User: A glutamate on one strand of my target, a PqqD family protein from unclassified Euryarchaeota, meets both the backbone and two arginines of a 66-residue minibinder. How does the rest of the binder sit?

Target: MENEIIPIRVEIEWRHLESGNVIIFQKKKLSRIEEKIANILNAPKKVKRELDEMNSKLWLLMDGSNTLLEIVNEMENTFTEQIIPANERVVKSIGNFVNLGLVRIVKSGIVPDRDIKSIE

Starting binder: SNSLSRAEAERAARAEIARMARVVREARDPDDERTILGRQVLAMSEPTVRGIMERVLVGRPRITFQ

In silico complex, binder last:
């Protein structure tokens, strides 16, 4: 059995906009000093990350039920020539989500209990 | 990089806070406040201090498909 990758969005507040696109509310990782500055300036404690159309579709697919291969195939089916080369671009975009702390990677054969319950 | 030590950056950031606190008190509404603060951050020449203020002030970044 080949090990497959399952990208999974973290548990975080997000919503659909009226446009259909996704917006994510992510808590800033501020140092103690940066937190004090933010308080004085009434700066937001969360960023509101708006996703474009392709990233919105990608985000929705990363619900723990799809392997990377399945995600790439669905993205290619949806966006066709506009996403060429689909594999590389999807992987790069998922990598960006991982770097932002919004997505985690699970190897195939290990499915997170939160998304799929197996009760004895 | 050619930047301040952490202690120096903290002192510089506190001085910038005092100046920016006056801007916030004088602003008429939140949109005016954000515009003024954004200009002040862009005018900061010290990259460590600017980085601190940018992280503090960011509100609505967009993520575009790679």
């Amino acid at each position: 059995m080949e090990n497959e990758i399952i990208p999974i969005r973290v548990e975080i507040e997000w919503r659909h906009l009226e446009s259909g696109n996704v917006i994510i509310f992510q808590k800033k990782k501020l140092s103690r000093i940066e937190e004090k500055i933010a308080n004085i300036l009434n700066a937001p404690k969360k960023v509101k990350r708006e996703l474009d159309e392709m990233n919105s579709k990608l985000w929705l697919l990363m619900d723990g039920s799809n392997t990377l291969l399945e995600i790439v195939n669905e993205m290619e089916n949806t966006f066709t020539e506009q996403i060429i080369p689909a594999n590389e671009r999807v992987v790069k975009s998922i990598g960006n989500f991982v770097n932002l702390g919004l997505v985690r990677i699970v190897k195939s054969g290990i499915v997170p209990d939160r998304d799929i319950k197996s009760i004895e | 990089s050619n930047s301040l030590s952490r202690a120096e950056a903290e002192r510089a950031a506190r001085a910038e806070i005092a100046r920016m606190a006056r801007v916030v008190r004088e602003a008429r509404d939140p949109d005016d406040e954000r515009t003024i603060l954004g200009r002040q951050v862009l005018a900061m020449s010290e990259p460590t201090v600017r980085g601190i203020m940018e992280r503090v002030l960011v509100g609505r970044p967009r993520i575009t498909f790679q």

Model: Every structure and binding effect here is computed by a predictive model, not measured. That glutamate is the target's Glu50, and the binder's tail runs alongside it before placing Phe65 in a largely hydrophobic pocket. Binder helices 1 and 3 cover the target's helical patch of Ile33, Ile37, Ile40 and Leu41.

User: The binder's Arg14, in helix 1, only grazes target Ile33. Does swapping arginine 14 to leucine damage the interface?

Model: No, predicted binding benefits, and this design becomes the baseline. Leu14 rests against target Ile33, and binder Ile17 gains target Leu41. A nonpolar side chain probably suits this greasy patch better.

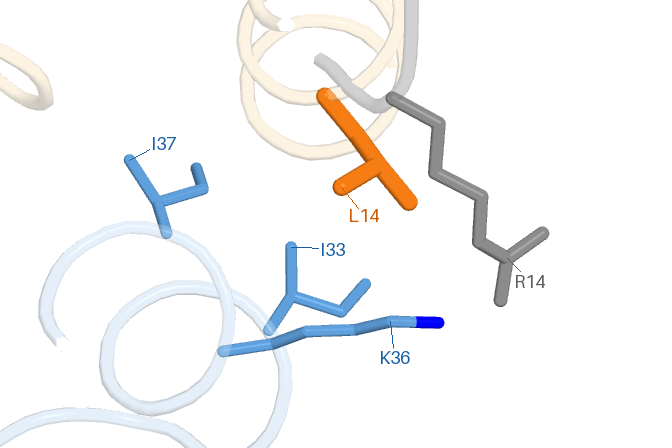
Arginine 14 to leucine, with the old side chain gray, the new one orange, and target Ile33, Lys36 and Ile37 blue. Only one of the repeated predictions is pictured each time, with dashes for its possible hydrogen bonds; the discussion ignores those that don't recur across predictions.

User: In helix 3, Met53 lies against target Ile37. Is the interaction reinforced by methionine 53 to glutamine?

Model: No, it is predicted to be badly undermined, so methionine stays. No reliable bound arrangement emerges, possibly because a polar amide makes a poor cover for isoleucine.

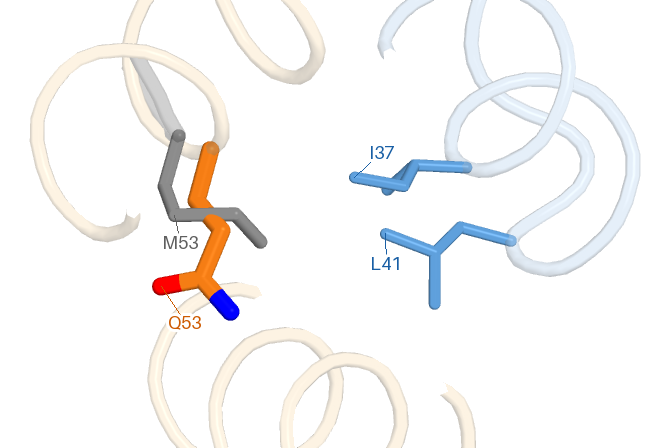
Methionine 53 to glutamine, beside target Ile37 and Leu41.

User: Ala18, in helix 1, has no lasting target contact. What is expected of alanine 18 to proline?

Model: Predicted binding improves, and the swap joins the baseline. Pro18 makes no lasting contact either, but binder Leu57 now reaches target Leu41. Proline may adjust how the helices sit, though its own contacts offer no explanation.

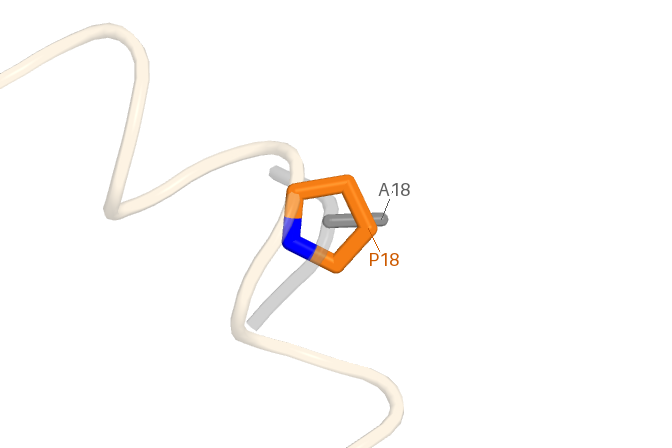
Alanine 18 to proline, with no target residue near enough to draw.

User: The tail's Arg60 touches target Lys48 and forms a salt bridge with Glu50. Would arginine 60 to proline leave binding unaffected?

Model: No, modelled binding drops, so arginine remains. Pro60 contacts target Val47 and Arg49, and binder Ile63 gains target Phe97. However, binder Val58 and Gly59 lose their backbone hydrogen bonds to target Lys28 and Lys48. Besides removing the charge, proline probably bends the tail out of alignment.

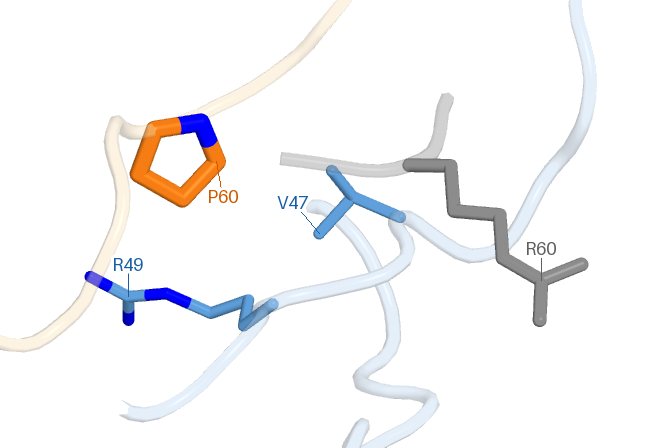
Arginine 60 to proline near target Val47 and Arg49, with the old binder overlaid on the new pose.

User: Ile17, in helix 1, contacts target Ile37, Ile40 and Leu41. Does isoleucine 17 to alanine harm the interface?

Model: No, binding is expected to benefit, and alanine is carried forward. It keeps target Ile40 and Leu41 while giving up Ile37. A smaller side chain may let the helix settle more comfortably.

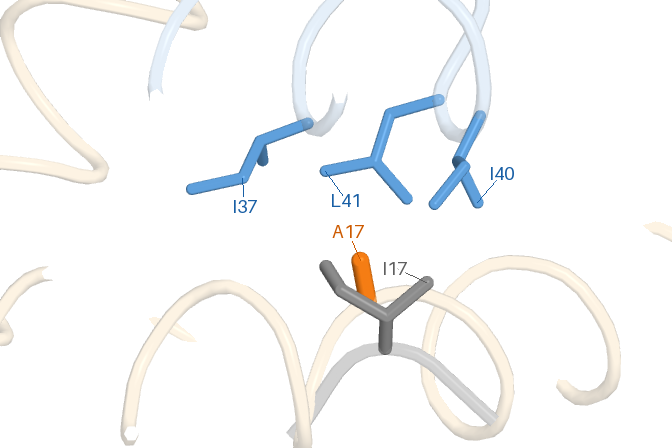
Isoleucine 17 to alanine, facing target Ile37, Ile40 and Leu41.

User: The tail's Ile63 nestles against target Arg49, Leu51 and Leu100, with backbone hydrogen bonds to Glu50, Asp52 and Asn55. Does isoleucine 63 to arginine strengthen the interaction?

Model: No, the prediction is weaker binding, and the baseline stands. Arg63 forms a salt bridge with target Glu50 but abandons the old contacts, while binder Pro61 and Phe65 also lose backbone bonds. The charge seemingly avoids the nonpolar recess, loosening the tail.

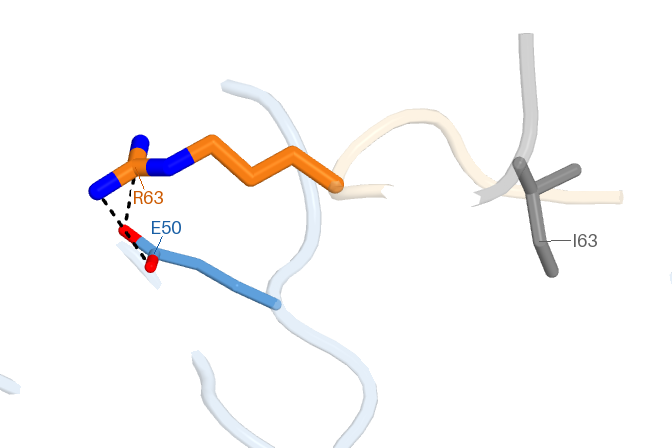
Isoleucine 63 to arginine near target Glu50, with the old binder overlaid on the new pose.

User: Ile52, in helix 3, brushes target Glu34 and Ile37. How should isoleucine 52 to leucine compare with the baseline?

Model: Computed binding is comparable, and the swap is not kept. Leu52 leans on target Glu34, apparently a peripheral contact of little value.

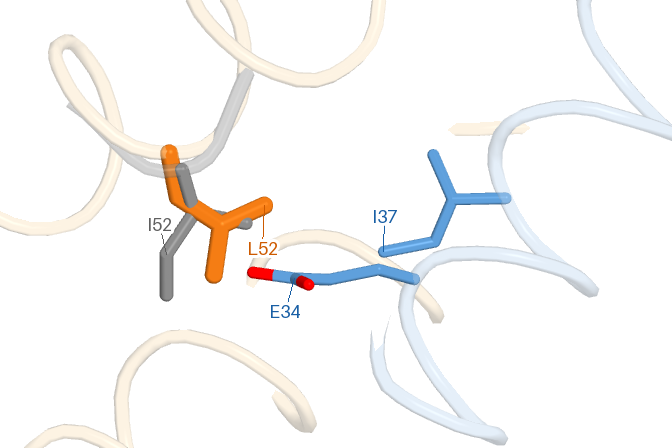
Isoleucine 52 to leucine, beside target Glu34 and Ile37.

User: Arg55, in helix 3, has a salt bridge to target Glu34 and a backbone hydrogen bond to Lys28. Is it true that arginine 55 to tyrosine makes no difference?

Model: No, predicted binding falls, so arginine stays. Tyr55 hydrogen-bonds to the backbone of target Lys29 and touches Leu30 and Glu34, while binder Pro61 loses target Arg49. The new contacts probably cannot repay the lost charge pairing.

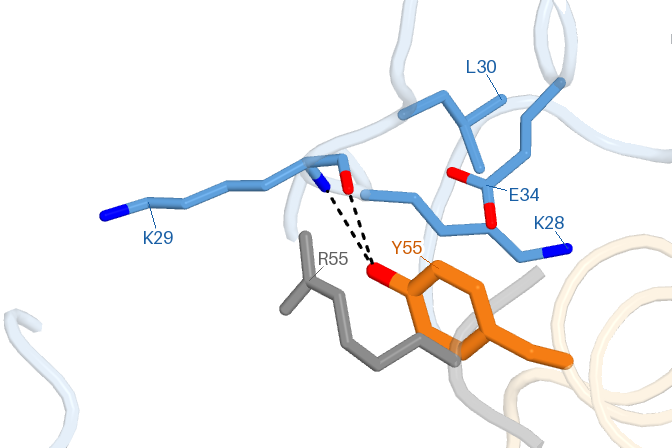
Arginine 55 to tyrosine, among target Lys28, Lys29, Leu30 and Glu34.

User: Its neighbor Val56 sits against target Glu34, Ile37 and Ala38, its backbone bonded to Lys28. Does valine 56 to arginine damage the interface?

Model: Yes, modelled binding suffers severely, and valine is retained. The design has no dependable placement on the target, suggesting that this snug spot cannot house a long, charged side chain.

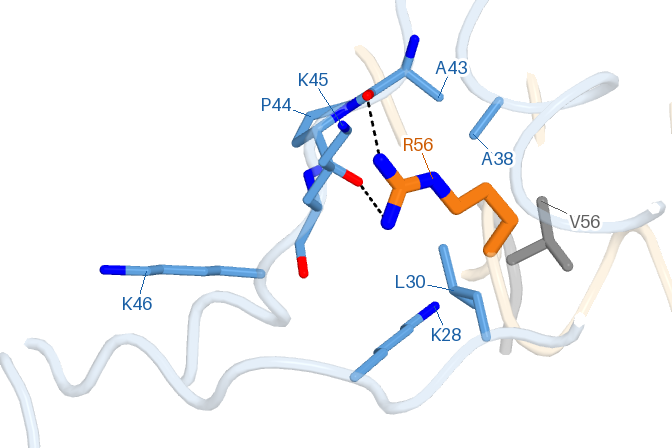
Valine 56 to arginine, with target residues including Lys28, Leu30, Ala38 and Lys46.

User: The tail's Thr64 makes a backbone hydrogen bond to target Asn55. Would threonine 64 to valine reinforce binding?

Model: No, binding is predicted to stay as it is, and the baseline is unchanged. Val64 only skims target Asp52 and Asn55, so the threonine seems to contribute little.

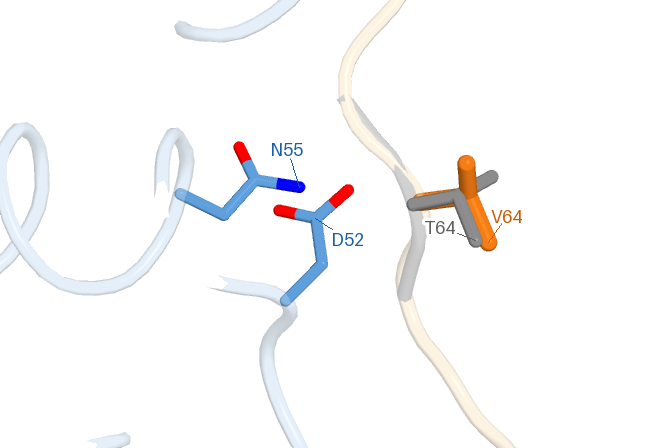
Threonine 64 to valine, near target Asp52 and Asn55.

User: Back at binder Ile63, against target Arg49, Leu51 and Leu100, what is the outlook for isoleucine 63 to tyrosine?

Model: Expected binding is similar, so tyrosine is not adopted. It preserves this position's backbone bonds and contacts target Leu51, Asn55, Phe97 and Leu100, although binder Thr64 and Gln66 lose backbone bonds. The ring's packing may offset that disturbance.

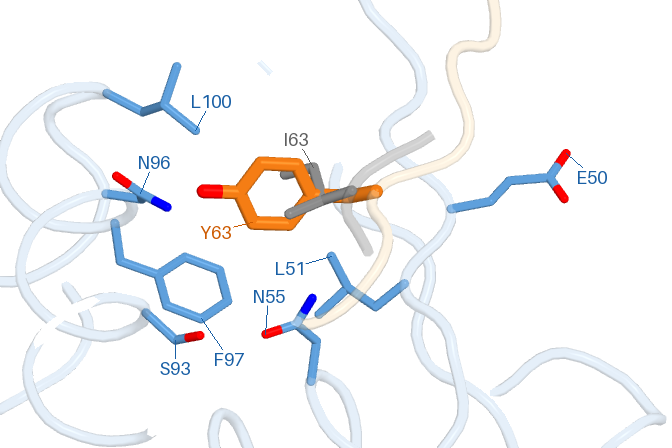
Isoleucine 63 to tyrosine, with target residues including Leu51, Asn55, Phe97 and Leu100.

User: The tail's Arg62 forms a salt bridge with target Glu50. Would arginine 62 to methionine leave binding unaffected?

Model: Yes, essentially unaffected in the prediction, and the baseline holds. Met62 lies along target Glu50, Leu51 and Asp52, while binder Ile63 loses target Leu100. New packing may compensate for the bridge, or binder Arg60 may supply enough charge.

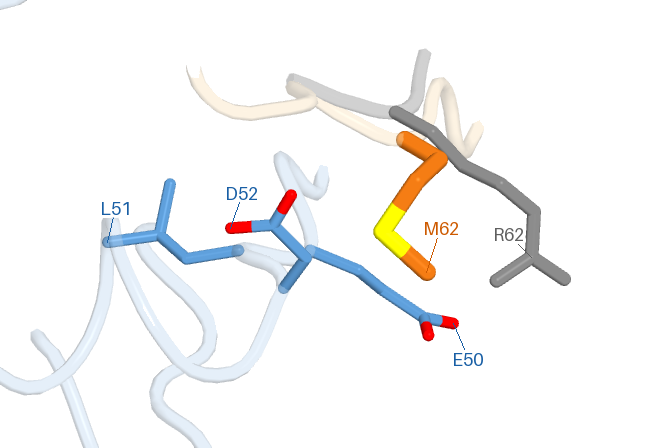
Arginine 62 to methionine, along target Glu50, Leu51 and Asp52.

User: Binder Ala17 now rests on target Ile40 and Leu41. Does alanine 17 to tyrosine hurt the interface?

Model: Yes, predicted binding suffers greatly, so alanine remains. Tyr17 hardly reaches those residues, and binder Leu57 loses target Leu41, though binder Ile52 gains target Glu34. Since alanine also beats isoleucine, space here is probably tight.

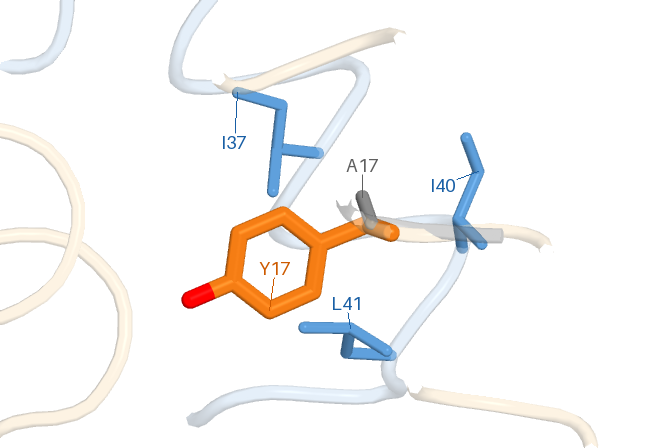
Alanine 17 to tyrosine, facing target Ile37, Ile40 and Leu41.

User: Is the interaction reinforced by isoleucine 63 to valine, where the binder meets target Arg49, Leu51 and Leu100?

Model: Yes, it is computed to be stronger, and valine enters the baseline. Val63 keeps the same packing partners and backbone bonds, so contacts do not explain the gain. Its compact, branched shape may fit the extended tail more easily.

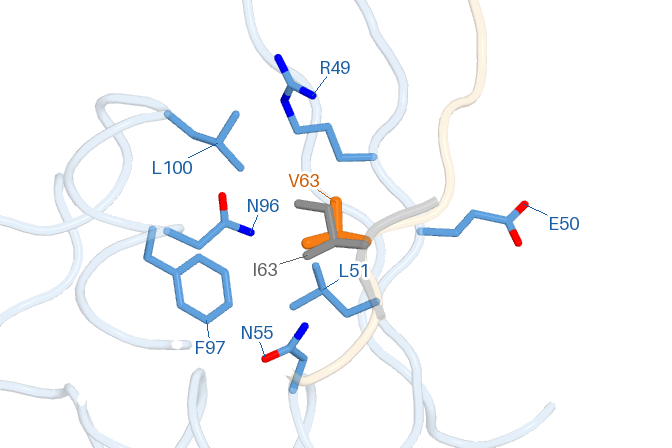
Isoleucine 63 to valine, with target residues including Arg49, Glu50, Leu51 and Leu100.

User: Ala21, in helix 1, lightly touches target Ile40 and Leu41. How should alanine 21 to phenylalanine fare against the baseline?

Model: Predicted binding is heavily impaired, and the swap is dropped. Phe21 finds no stable target contact. Binder Arg6 loses a salt bridge to target Glu34, and binder Glu10 leaves target Ser31 and Ile33. The binder's Leu37 and Gln40 meet that isoleucine instead, suggesting that the bulky ring shifts the helices across the patch.

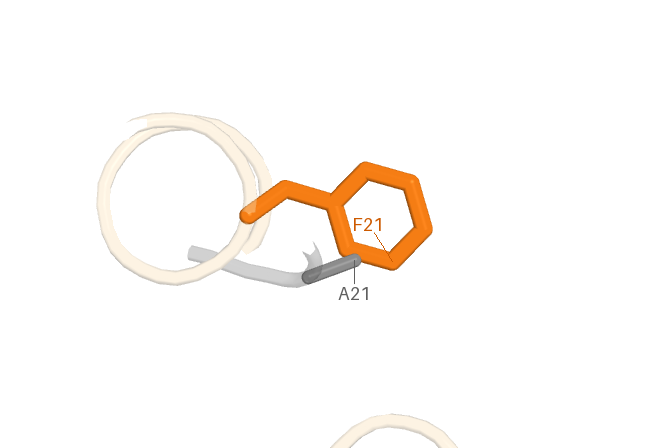
Alanine 21 to phenylalanine, with the old binder overlaid on the new pose and no target residue near enough to draw.

User: With Val63 beside it, binder Thr64 still bonds through its backbone to target Asn55. Is threonine 64 to valine neutral in this setting?

Model: Yes, modelled binding is essentially unchanged, and threonine stays. Val64 again makes only glancing contact with target Asp52 and Asn55, consistent with a tolerant position.

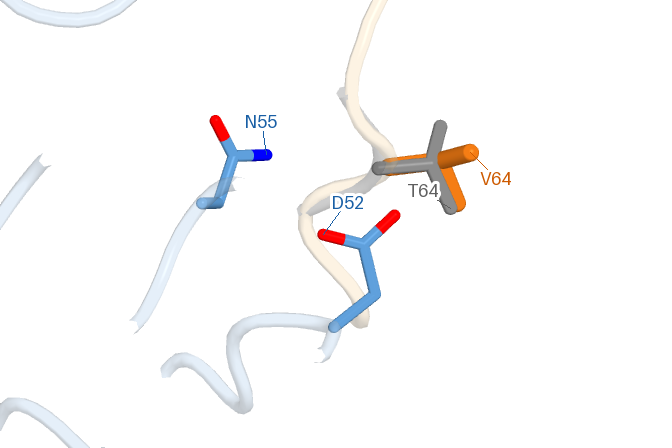
Threonine 64 to valine, beside target Asp52 and Asn55.

User: Which design comes out best overall?

Model: The one combining arginine 14 to leucine, isoleucine 17 to alanine, alanine 18 to proline and isoleucine 63 to valine. Its predicted binding is far better than the starting binder's, and its interface is modelled with confidence.

Final binder: SNSLSRAEAERAALAEAPRMARVVREARDPDDERTILGRQVLAMSEPTVRGIMERVLVGRPRVTFQ

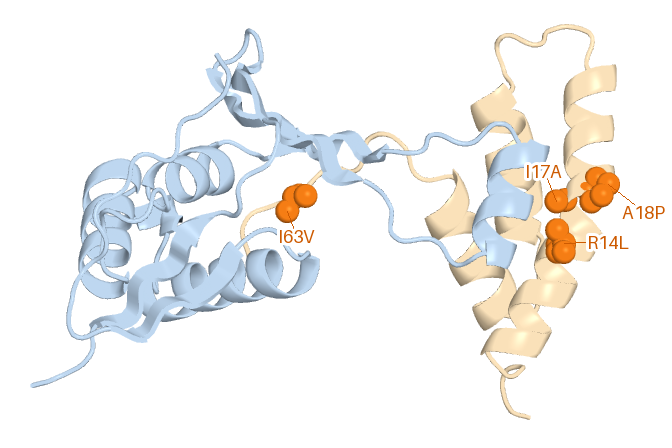
The whole final complex, with the target pale blue, the binder pale orange and the changed side chains as orange spheres.

User: What does this target want from a binder?

Model: Over the target's helical patch, the predictions favor nonpolar binder residues of fitting size: Leu14, Met53 and Val56, supported by Met20 and Leu57, with small alanines at 17 and 21. Pro18 seems to help indirectly, and Arg55 supplies a positive partner for target Glu34.

Along the target's strand, they favor an extended tail with backbone bonds to target Lys48, Glu50 and Asp52. In that tail, arginine is preferred to proline at 60, and compact valine does best among the residues tried at 63, while 62 and 64 tolerate the nonpolar swaps tried. Binder Phe65 fills the pocket lined by target Met54, Met75, Ile83 and Val90, though no swap tests it.

In the binder, the predictions argue against aromatic bulk at 17 or 21, glutamine at 53, arginine at 56 or 63, trading away the salt bridge at 55, and swaps that break the tail's pairing with the strand.